The target is a YjfA family protein.

Target sequence: MIIRKRIALATAALTLGSGLALLPATGASAAAYDGQSPVTSGCVNSAITASSKNIYVGSKLEGKIELRYSTSCRTAWGRVIAYYLGGEGEANVYRNSDGKYYLCENTTWSEALNGFTCYTAMVNDAGVTSYAWGQVADFDTGDVGYATTGSY

Starting minibinder sequence: QDYGNGTVSFEFKGKDYTLPTNDPRLDAIFEPILTGEIVVKFANAEQRKLFKLLKRDFMERRSENKRSQ

Backbone model:
């Protein structure tokens, strides 16, 4: 069995100034796939749920936060499912190495997930770890549950 | 972001808080929210919305601090 190695291409810009040698502006360019949609990039086609956590408000199960991971792209993103109308679900992904994060908050109904969902933009997760955290509000009380996945 | 001389009110881990919106102790509230499993209670939607905005300011500071390490 041959395991195909995937090469993530990162674009770095070299900038040289007068009188000083400047290092490449790698901190100014996004890592490969950072900020891109898992759907339009095609990365979602090899996605797994690497970690998840239920979101409770008190004793009531009101949602789920997922850390999604693309094996082909080696990217991670967050997905929240709010099970009830008015849950105001939010998801975030956070890369542990540098704190890069993305969030989503405009949920829409998903028949497949049986809930109101949104997903974040991706972070490149090759050779590093990321986690997701999310929130869901209880419509009747206005109380908010927060939960955090493991890192992957 | 500047929220004036306002305060934010919430219940966290069974205790009621009313803190200035610029109070640095809010960071000790937000960090476990971003790393754990927590419920926060609010008296009304206005306090919930203000808390969300302050949390997002914290998220940005947290990201910047990590990037600079």
């Amino acid at each position: 069995m041959i395991i195909r190695k995937r090469i993530a291409l990162a674009t770095a810009a070299l900038t040289l100034g007068s009188g000083l040698a400047l290092l490449p502006a790698t901190g100014a360019s996004a890592a490969a796939y950072d900020g891109q949609s898992p759907v339009t990039s095609g990365c979602v086609n090899s996605a797994i749920t690497a970690s998840s956590k239920n979101i409770y408000v008190g004793s009531k199960l009101e949602g789920k936060i997922e850390l999604r991971y693309s094996t082909s792209c080696r990217t991670a993103w967050g997905r929240v499912i709010a099970y009830y109308l008015g849950g105001e679900g939010e998801a975030n992904v956070y890369r542990n190495s540098d704190g890069k994060y993305y969030l989503c908050e405009n949920t829409t109904w998903s028949e497949a997930l049986n809930g109101f969902t949104c997903y974040t933009a991706m972070v490149n997760d090759a050779g590093v770890t990321s986690y997701a955290w999310g929130q869901v509000a209880d419509f009747d009380t206005g109380d908010v549950g927060y939960a955090t996945t493991g890192s992957y | 972001q500047d929220y004036g001389n306002g305060t934010v009110s919430f219940e966290f881990k069974g205790k009621d808080y009313t803190l200035p919106t610029n109070d640095p102790r809010l960071d000790a509230i937000f960090e476990p929210i971003l790393t754990g499993e927590i419920v926060v209670k609010f008296a009304n939607a206005e306090q919930r919305k203000l808390f969300k905005l302050l949390k997002r300011d914290f998220m940005e500071r947290r990201s910047e601090n990590k990037r600079s390490q």

All structures and binding effects described here are predicted by computation; none has been measured.

## Round 1: G36Y

The binder mutation G36Y is predicted to weaken binding to the target greatly. G36 sits in a loop and hydrogen bonds through its backbone to the target's T148. With tyrosine there, the binder cannot be placed reliably, so there are no new contacts to inspect. Glycine allows close approaches and unusual backbone angles, and this loop may need either. The starting design remains the current lead.

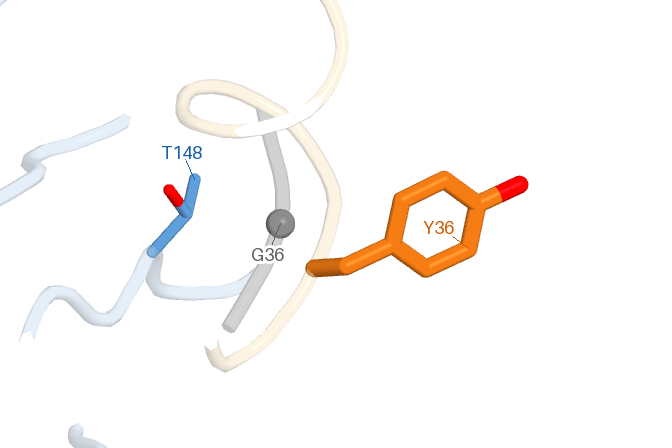
G36Y beside target T148, with old side chains in gray, new ones in orange and target residues in blue throughout the close-ups. Each close-up shows one of several predicted models, with close polar atoms joined by dashes; the description keeps to bonds found in a majority of the models.

## Round 2: P32D

Against the current lead, P32D likely wins on predicted binding. Neither residue makes steady contact with the target from this position in helix 1, so the effect is probably indirect, perhaps from freeing the backbone of proline's rigid ring. Nearby, binder I33 now rests against target W133. Binder L34 leans on target Y131 and moves its backbone hydrogen bond from that residue to target T148, while binder G36 lets go of T148. P32D is carried forward.

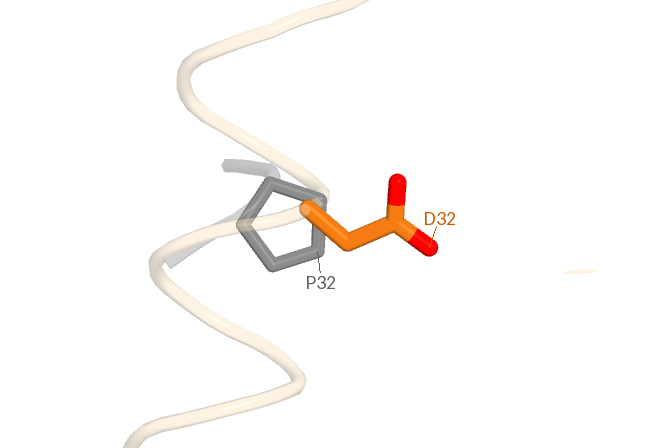
P32D, with no target residue near enough to be drawn.

## Round 3: R56K

Computed binding strength for the R56K variant seems level with the current lead. In helix 2, R56 forms salt bridges with target E90 and E105 and lies against target L103. Lysine keeps E105 and L103 but loses E90, and the binder's L34 and K66 lose their packing with target Y131 and S97, respectively. The bridge from this position to E90 appears dispensable. The lead keeps R56.

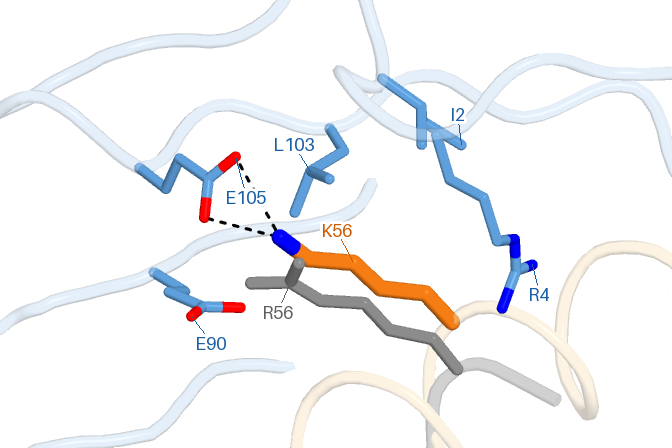
R56K with target I2, R4, E90, L103 and E105.

## Round 4: E37S

E37S is expected to leave binding essentially unchanged. This loop glutamate only grazes target K53, N54 and Y146, and serine is just as loosely engaged with target K53, Y146 and A147. There seems to be little here to lose, and the mutation is not kept.

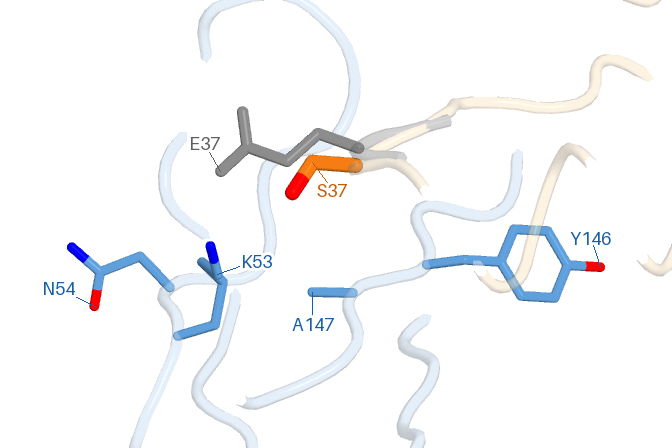
E37S with target K53, N54, Y146 and A147.

## Round 5: L54I

Against the current lead, L54I likely ties on modelled binding. Neither side chain holds a steady target contact from this spot in helix 2, and the two are alike in size and hydrophobicity, which fits a neutral result. L54 stays.

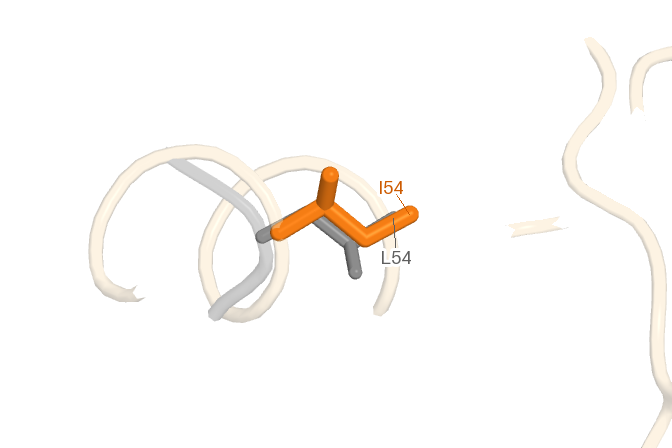
L54I, with no target residue close enough to show.

## Round 6: R48L

Predicted binding strength for the R48L variant seems far lower than for the current lead. From helix 2, R48 makes a salt bridge with target E88 and presses against target G142 and V144. Leucine, shorter and uncharged, retains only V144. Binder K52 gains a bridge to target E105, but this apparently cannot make up for arginine's charge and reach. R48 stays.

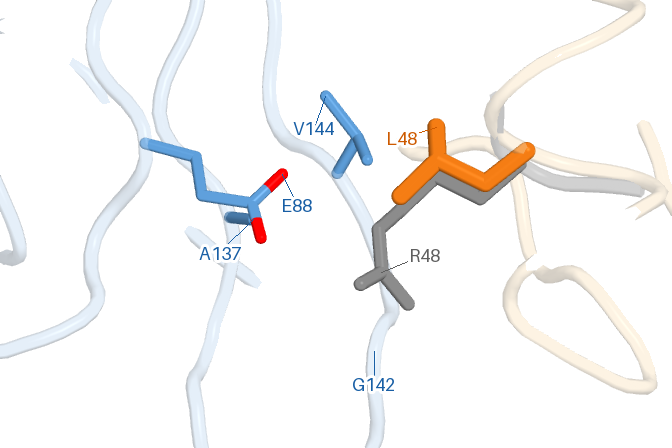
R48L with target E88, A137, G142 and V144.

## Round 7: R62N

R62N is predicted to weaken binding. R62, in helix 2, lies against target Y94 and hydrogen bonds to both it and target Y131. Asparagine keeps only the hydrogen bond to Y94, and binder F58 also loses contact with target W133. A plausible reading is that the short, polar side chain covers too little of the Y94 ring. The lead is unchanged.

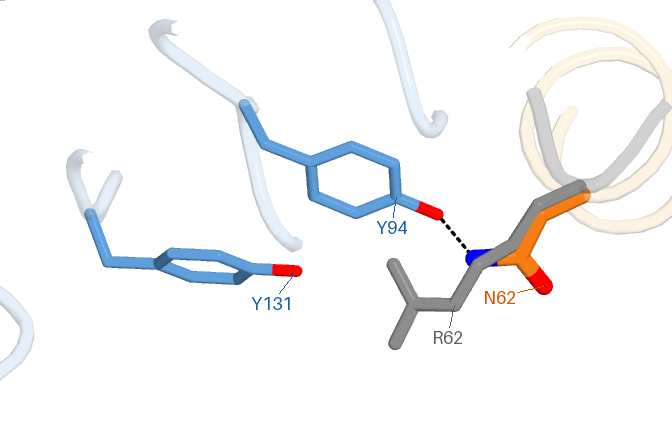
R62N with target Y94 and Y131.

## Round 8: R48E

Against the current lead, R48E likely loses heavily on computed binding. Where arginine pairs with target E88 and touches target G142 and V144, the glutamate variant yields no trustworthy bound structure. Repulsion from E88 is plausible, though the large loss with neutral leucine suggests that removing arginine is costly in itself. The mutation is dropped.

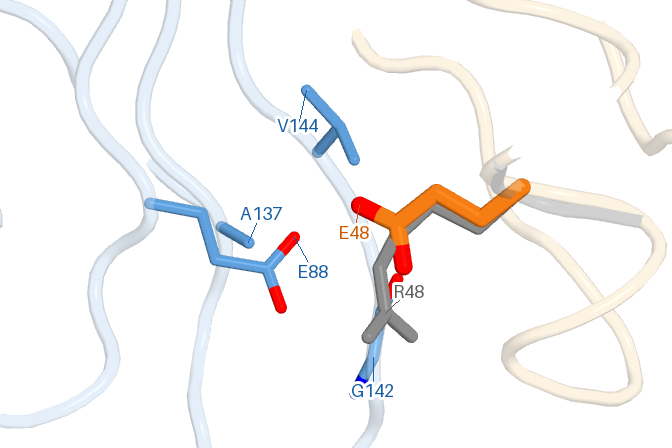
R48E laid onto the earlier design's pose, with target E88, A137, G142 and V144.

## Round 9: L34V

Modelled binding strength for the L34V variant seems higher than for the current lead. In helix 1, leucine touches target Y131 and W133, and its backbone hydrogen bonds to target T148. Valine packs only against W133 and returns that backbone bond to Y131. Binder G36 regains its hydrogen bonds with T148, and binder R48 adds one to the backbone of target G142.

The smaller side chain may let the neighbouring loop settle more comfortably. The contacts do not prove this, since round 2 improved while losing those same G36 bonds. Some packing also disappears, between binder I33 and F58 and target W133, and between binder K66 and target S97. L34V joins P32D in the lead.

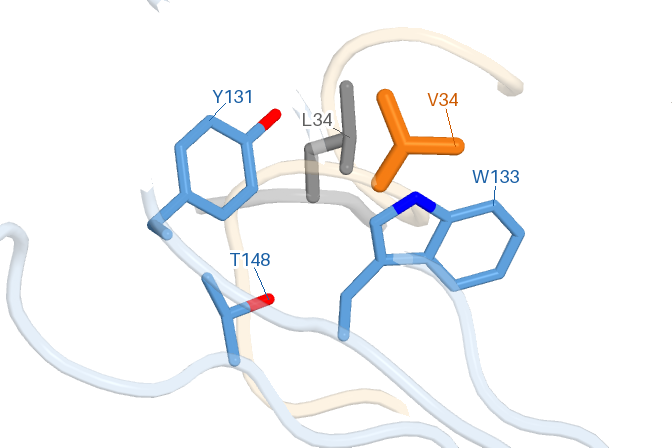
L34V with target Y131, W133 and T148.

## Round 10: I38M

I38M leaves predicted binding about where it is. I38, in strand 3, makes a backbone-to-backbone hydrogen bond with target Y146. Methionine preserves it and adds packing against Y146, while binder K55 loses its own contact with that residue. The changes may simply offset each other, and I38 is retained.

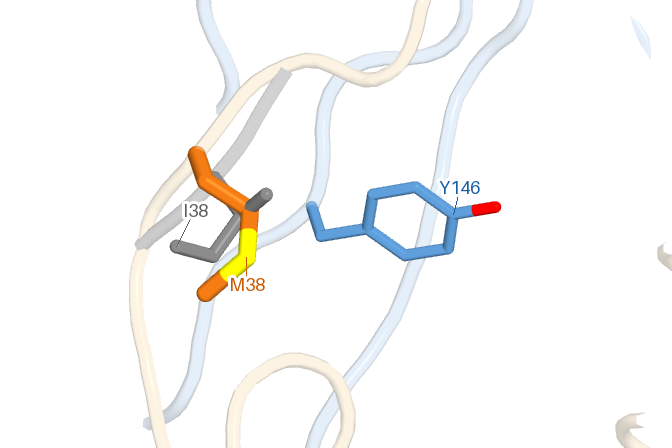
I38M beside target Y146.

## Round 11: V40H

Against the current lead, V40H likely loses by a wide margin on predicted binding. V40, also in strand 3, pairs its backbone with that of target V144 and nestles against target Y146. The histidine variant has no dependable placement on the target. Valine is compact, hydrophobic and well suited to strands, so a larger, polar ring could disturb both packing and pairing. V40 stays.

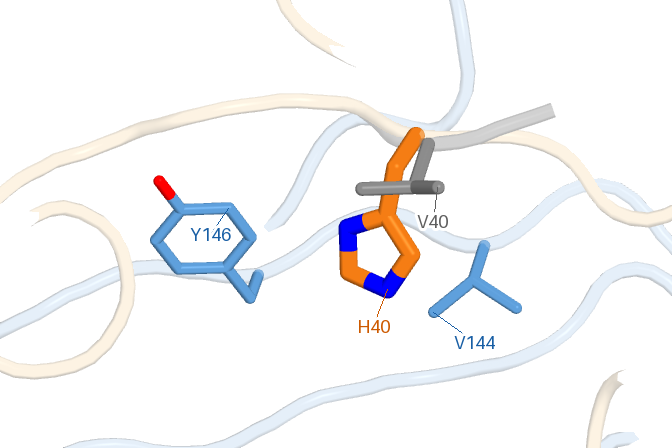
V40H with target V144 and Y146.

## Round 12: I38G

Computed binding for the I38G variant seems on a par with the current lead. Even without a side chain, this strand position keeps its backbone hydrogen bond to target Y146. Binder E37 gains contact with target A147, while binder R48 and K55 lose packing against target G142 and Y146, respectively. Together with the methionine result, this suggests that position 38 contributes mainly through its backbone. The lead keeps isoleucine.

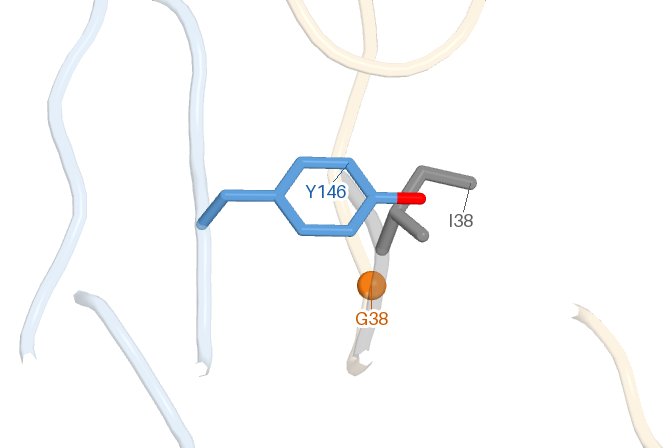
I38G beside target Y146.

## Round 13: R62F

R62F is expected to make little difference to binding. Phenylalanine gives up arginine's hydrogen bond to target Y131 but still lies against target Y94, and binder K66 picks up contact with target S97. Compare asparagine, which also loses the Y131 bond, but lacks the Y94 packing and fares worse. Covering Y94 therefore appears to matter more here than positive charge. R62F is not adopted.

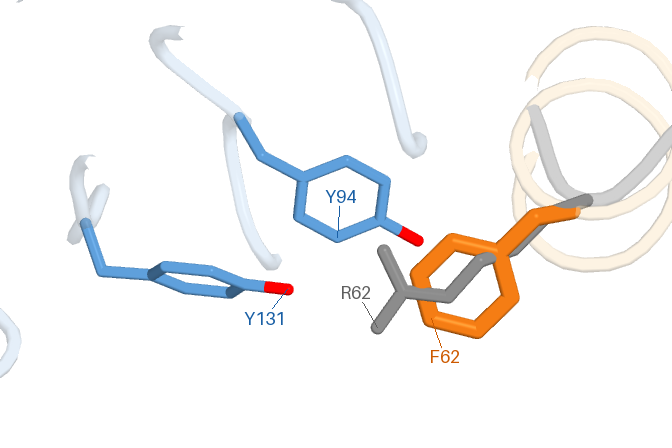
R62F with target Y94 and Y131.

## Round 14: K52Q

Against the current lead, K52Q likely ties on computed binding. K52, in helix 2, forms salt bridges with target E90 and E105, whereas glutamine hydrogen bonds to target E90 and Q135. Neutral polar contacts seem an adequate substitute, perhaps because surface salt bridges must compete with water. K52 remains.

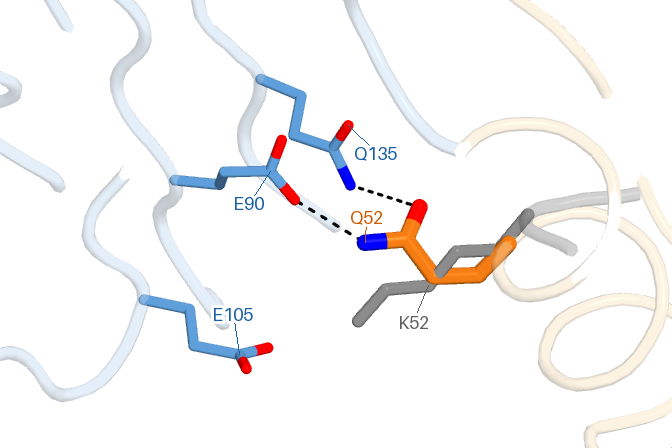
K52Q with target E90, E105 and Q135.

## Round 15: K55W

Predicted binding strength for the K55W variant seems much lower than for the current lead. From helix 2, K55 lies against target W133 and Y146 and hydrogen bonds to target Q135. Lysine suits such a site, with a flexible hydrocarbon stem for the rings and an amine for the polar partner. The tryptophan variant gives no reliable complex, possibly because its rigid bulk does not fit. K55 stays.

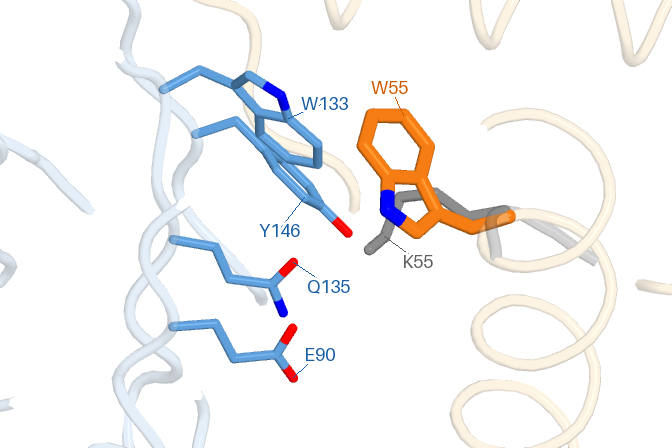
K55W laid onto the earlier design's pose, with target E90, W133, Q135 and Y146.

## Round 16: R56G

R56G leaves modelled binding roughly unchanged. Glycine gives up the salt bridges to target E90 and E105 and the contact with target L103, and merely brushes target Y101. The contacts alone do not explain the tie. As the lysine variant also suggests, this arginine may contribute less than its connections imply. The mutation is not carried forward.

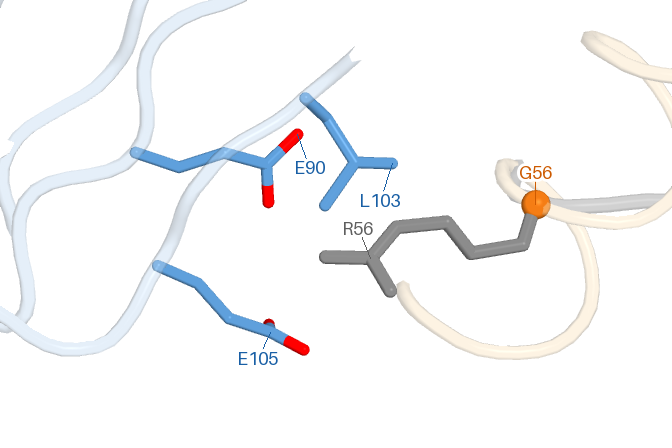
R56G with target E90, L103 and E105.

## Round 17: R67N

Against the current lead, R67N likely ties on predicted binding. Near the end of helix 2, R67 makes a backbone-to-backbone hydrogen bond with target D98, and asparagine does the same. That bond uses no side chain, which probably explains the tolerance. R67 stays.

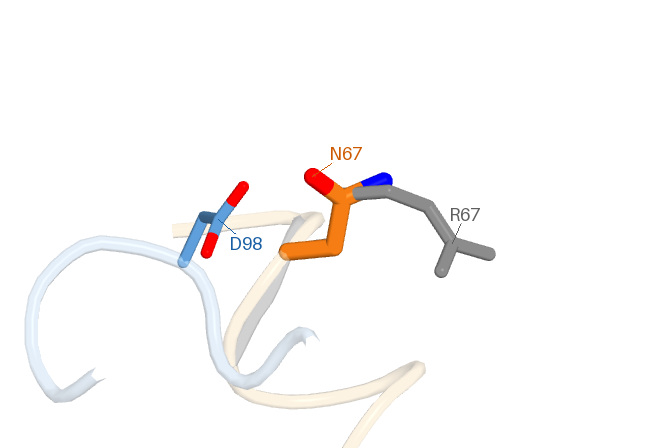
R67N beside target D98.

## The resulting design

The best design overall carries P32D and L34V. It is predicted to bind far better than the starting design, and its interface is modelled with confidence.

Final sequence: QDYGNGTVSFEFKGKDYTLPTNDPRLDAIFEDIVTGEIVVKFANAEQRKLFKLLKRDFMERRSENKRSQ

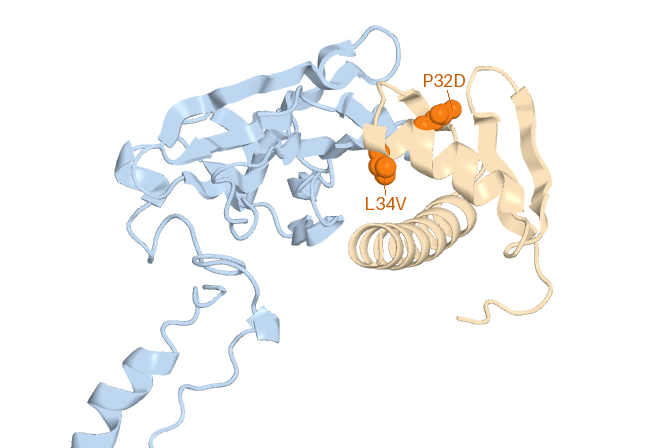
The whole final complex, with the target pale blue, the binder pale orange and side chains that differ from the start as orange spheres.

## What this target wants from a binder

The predictions favor a binder whose backbone, at positions 36, 38 and 40, pairs with target T148, Y146 and V144, while a helix lies across the neighbouring aromatic and acidic residues. Along the paired stretch they favor glycine at 36 and a compact hydrophobic residue, valine, at 40. Just before it, they prefer aspartate to proline at 32 and, with that aspartate present, valine to leucine at 34.

On the binder's helix 2, they favor arginine at 48 to reach target E88, a slender lysine at 55 against target W133 and Y146, and a side chain at 62 large enough to cover target Y94, such as arginine or phenylalanine. Binder M59 also rests on target Y101 and W133, but its importance is untested. Binder positions 37, 38, 52, 54, 56 and 67 tolerate the single mutations tried, so a modelled salt bridge does not by itself mark a residue as essential.

The changes to avoid, according to these predictions, are bulky rings at binder positions 36, 40 and 55, a hydrophobic or acidic replacement for R48, and a short polar side chain at 62.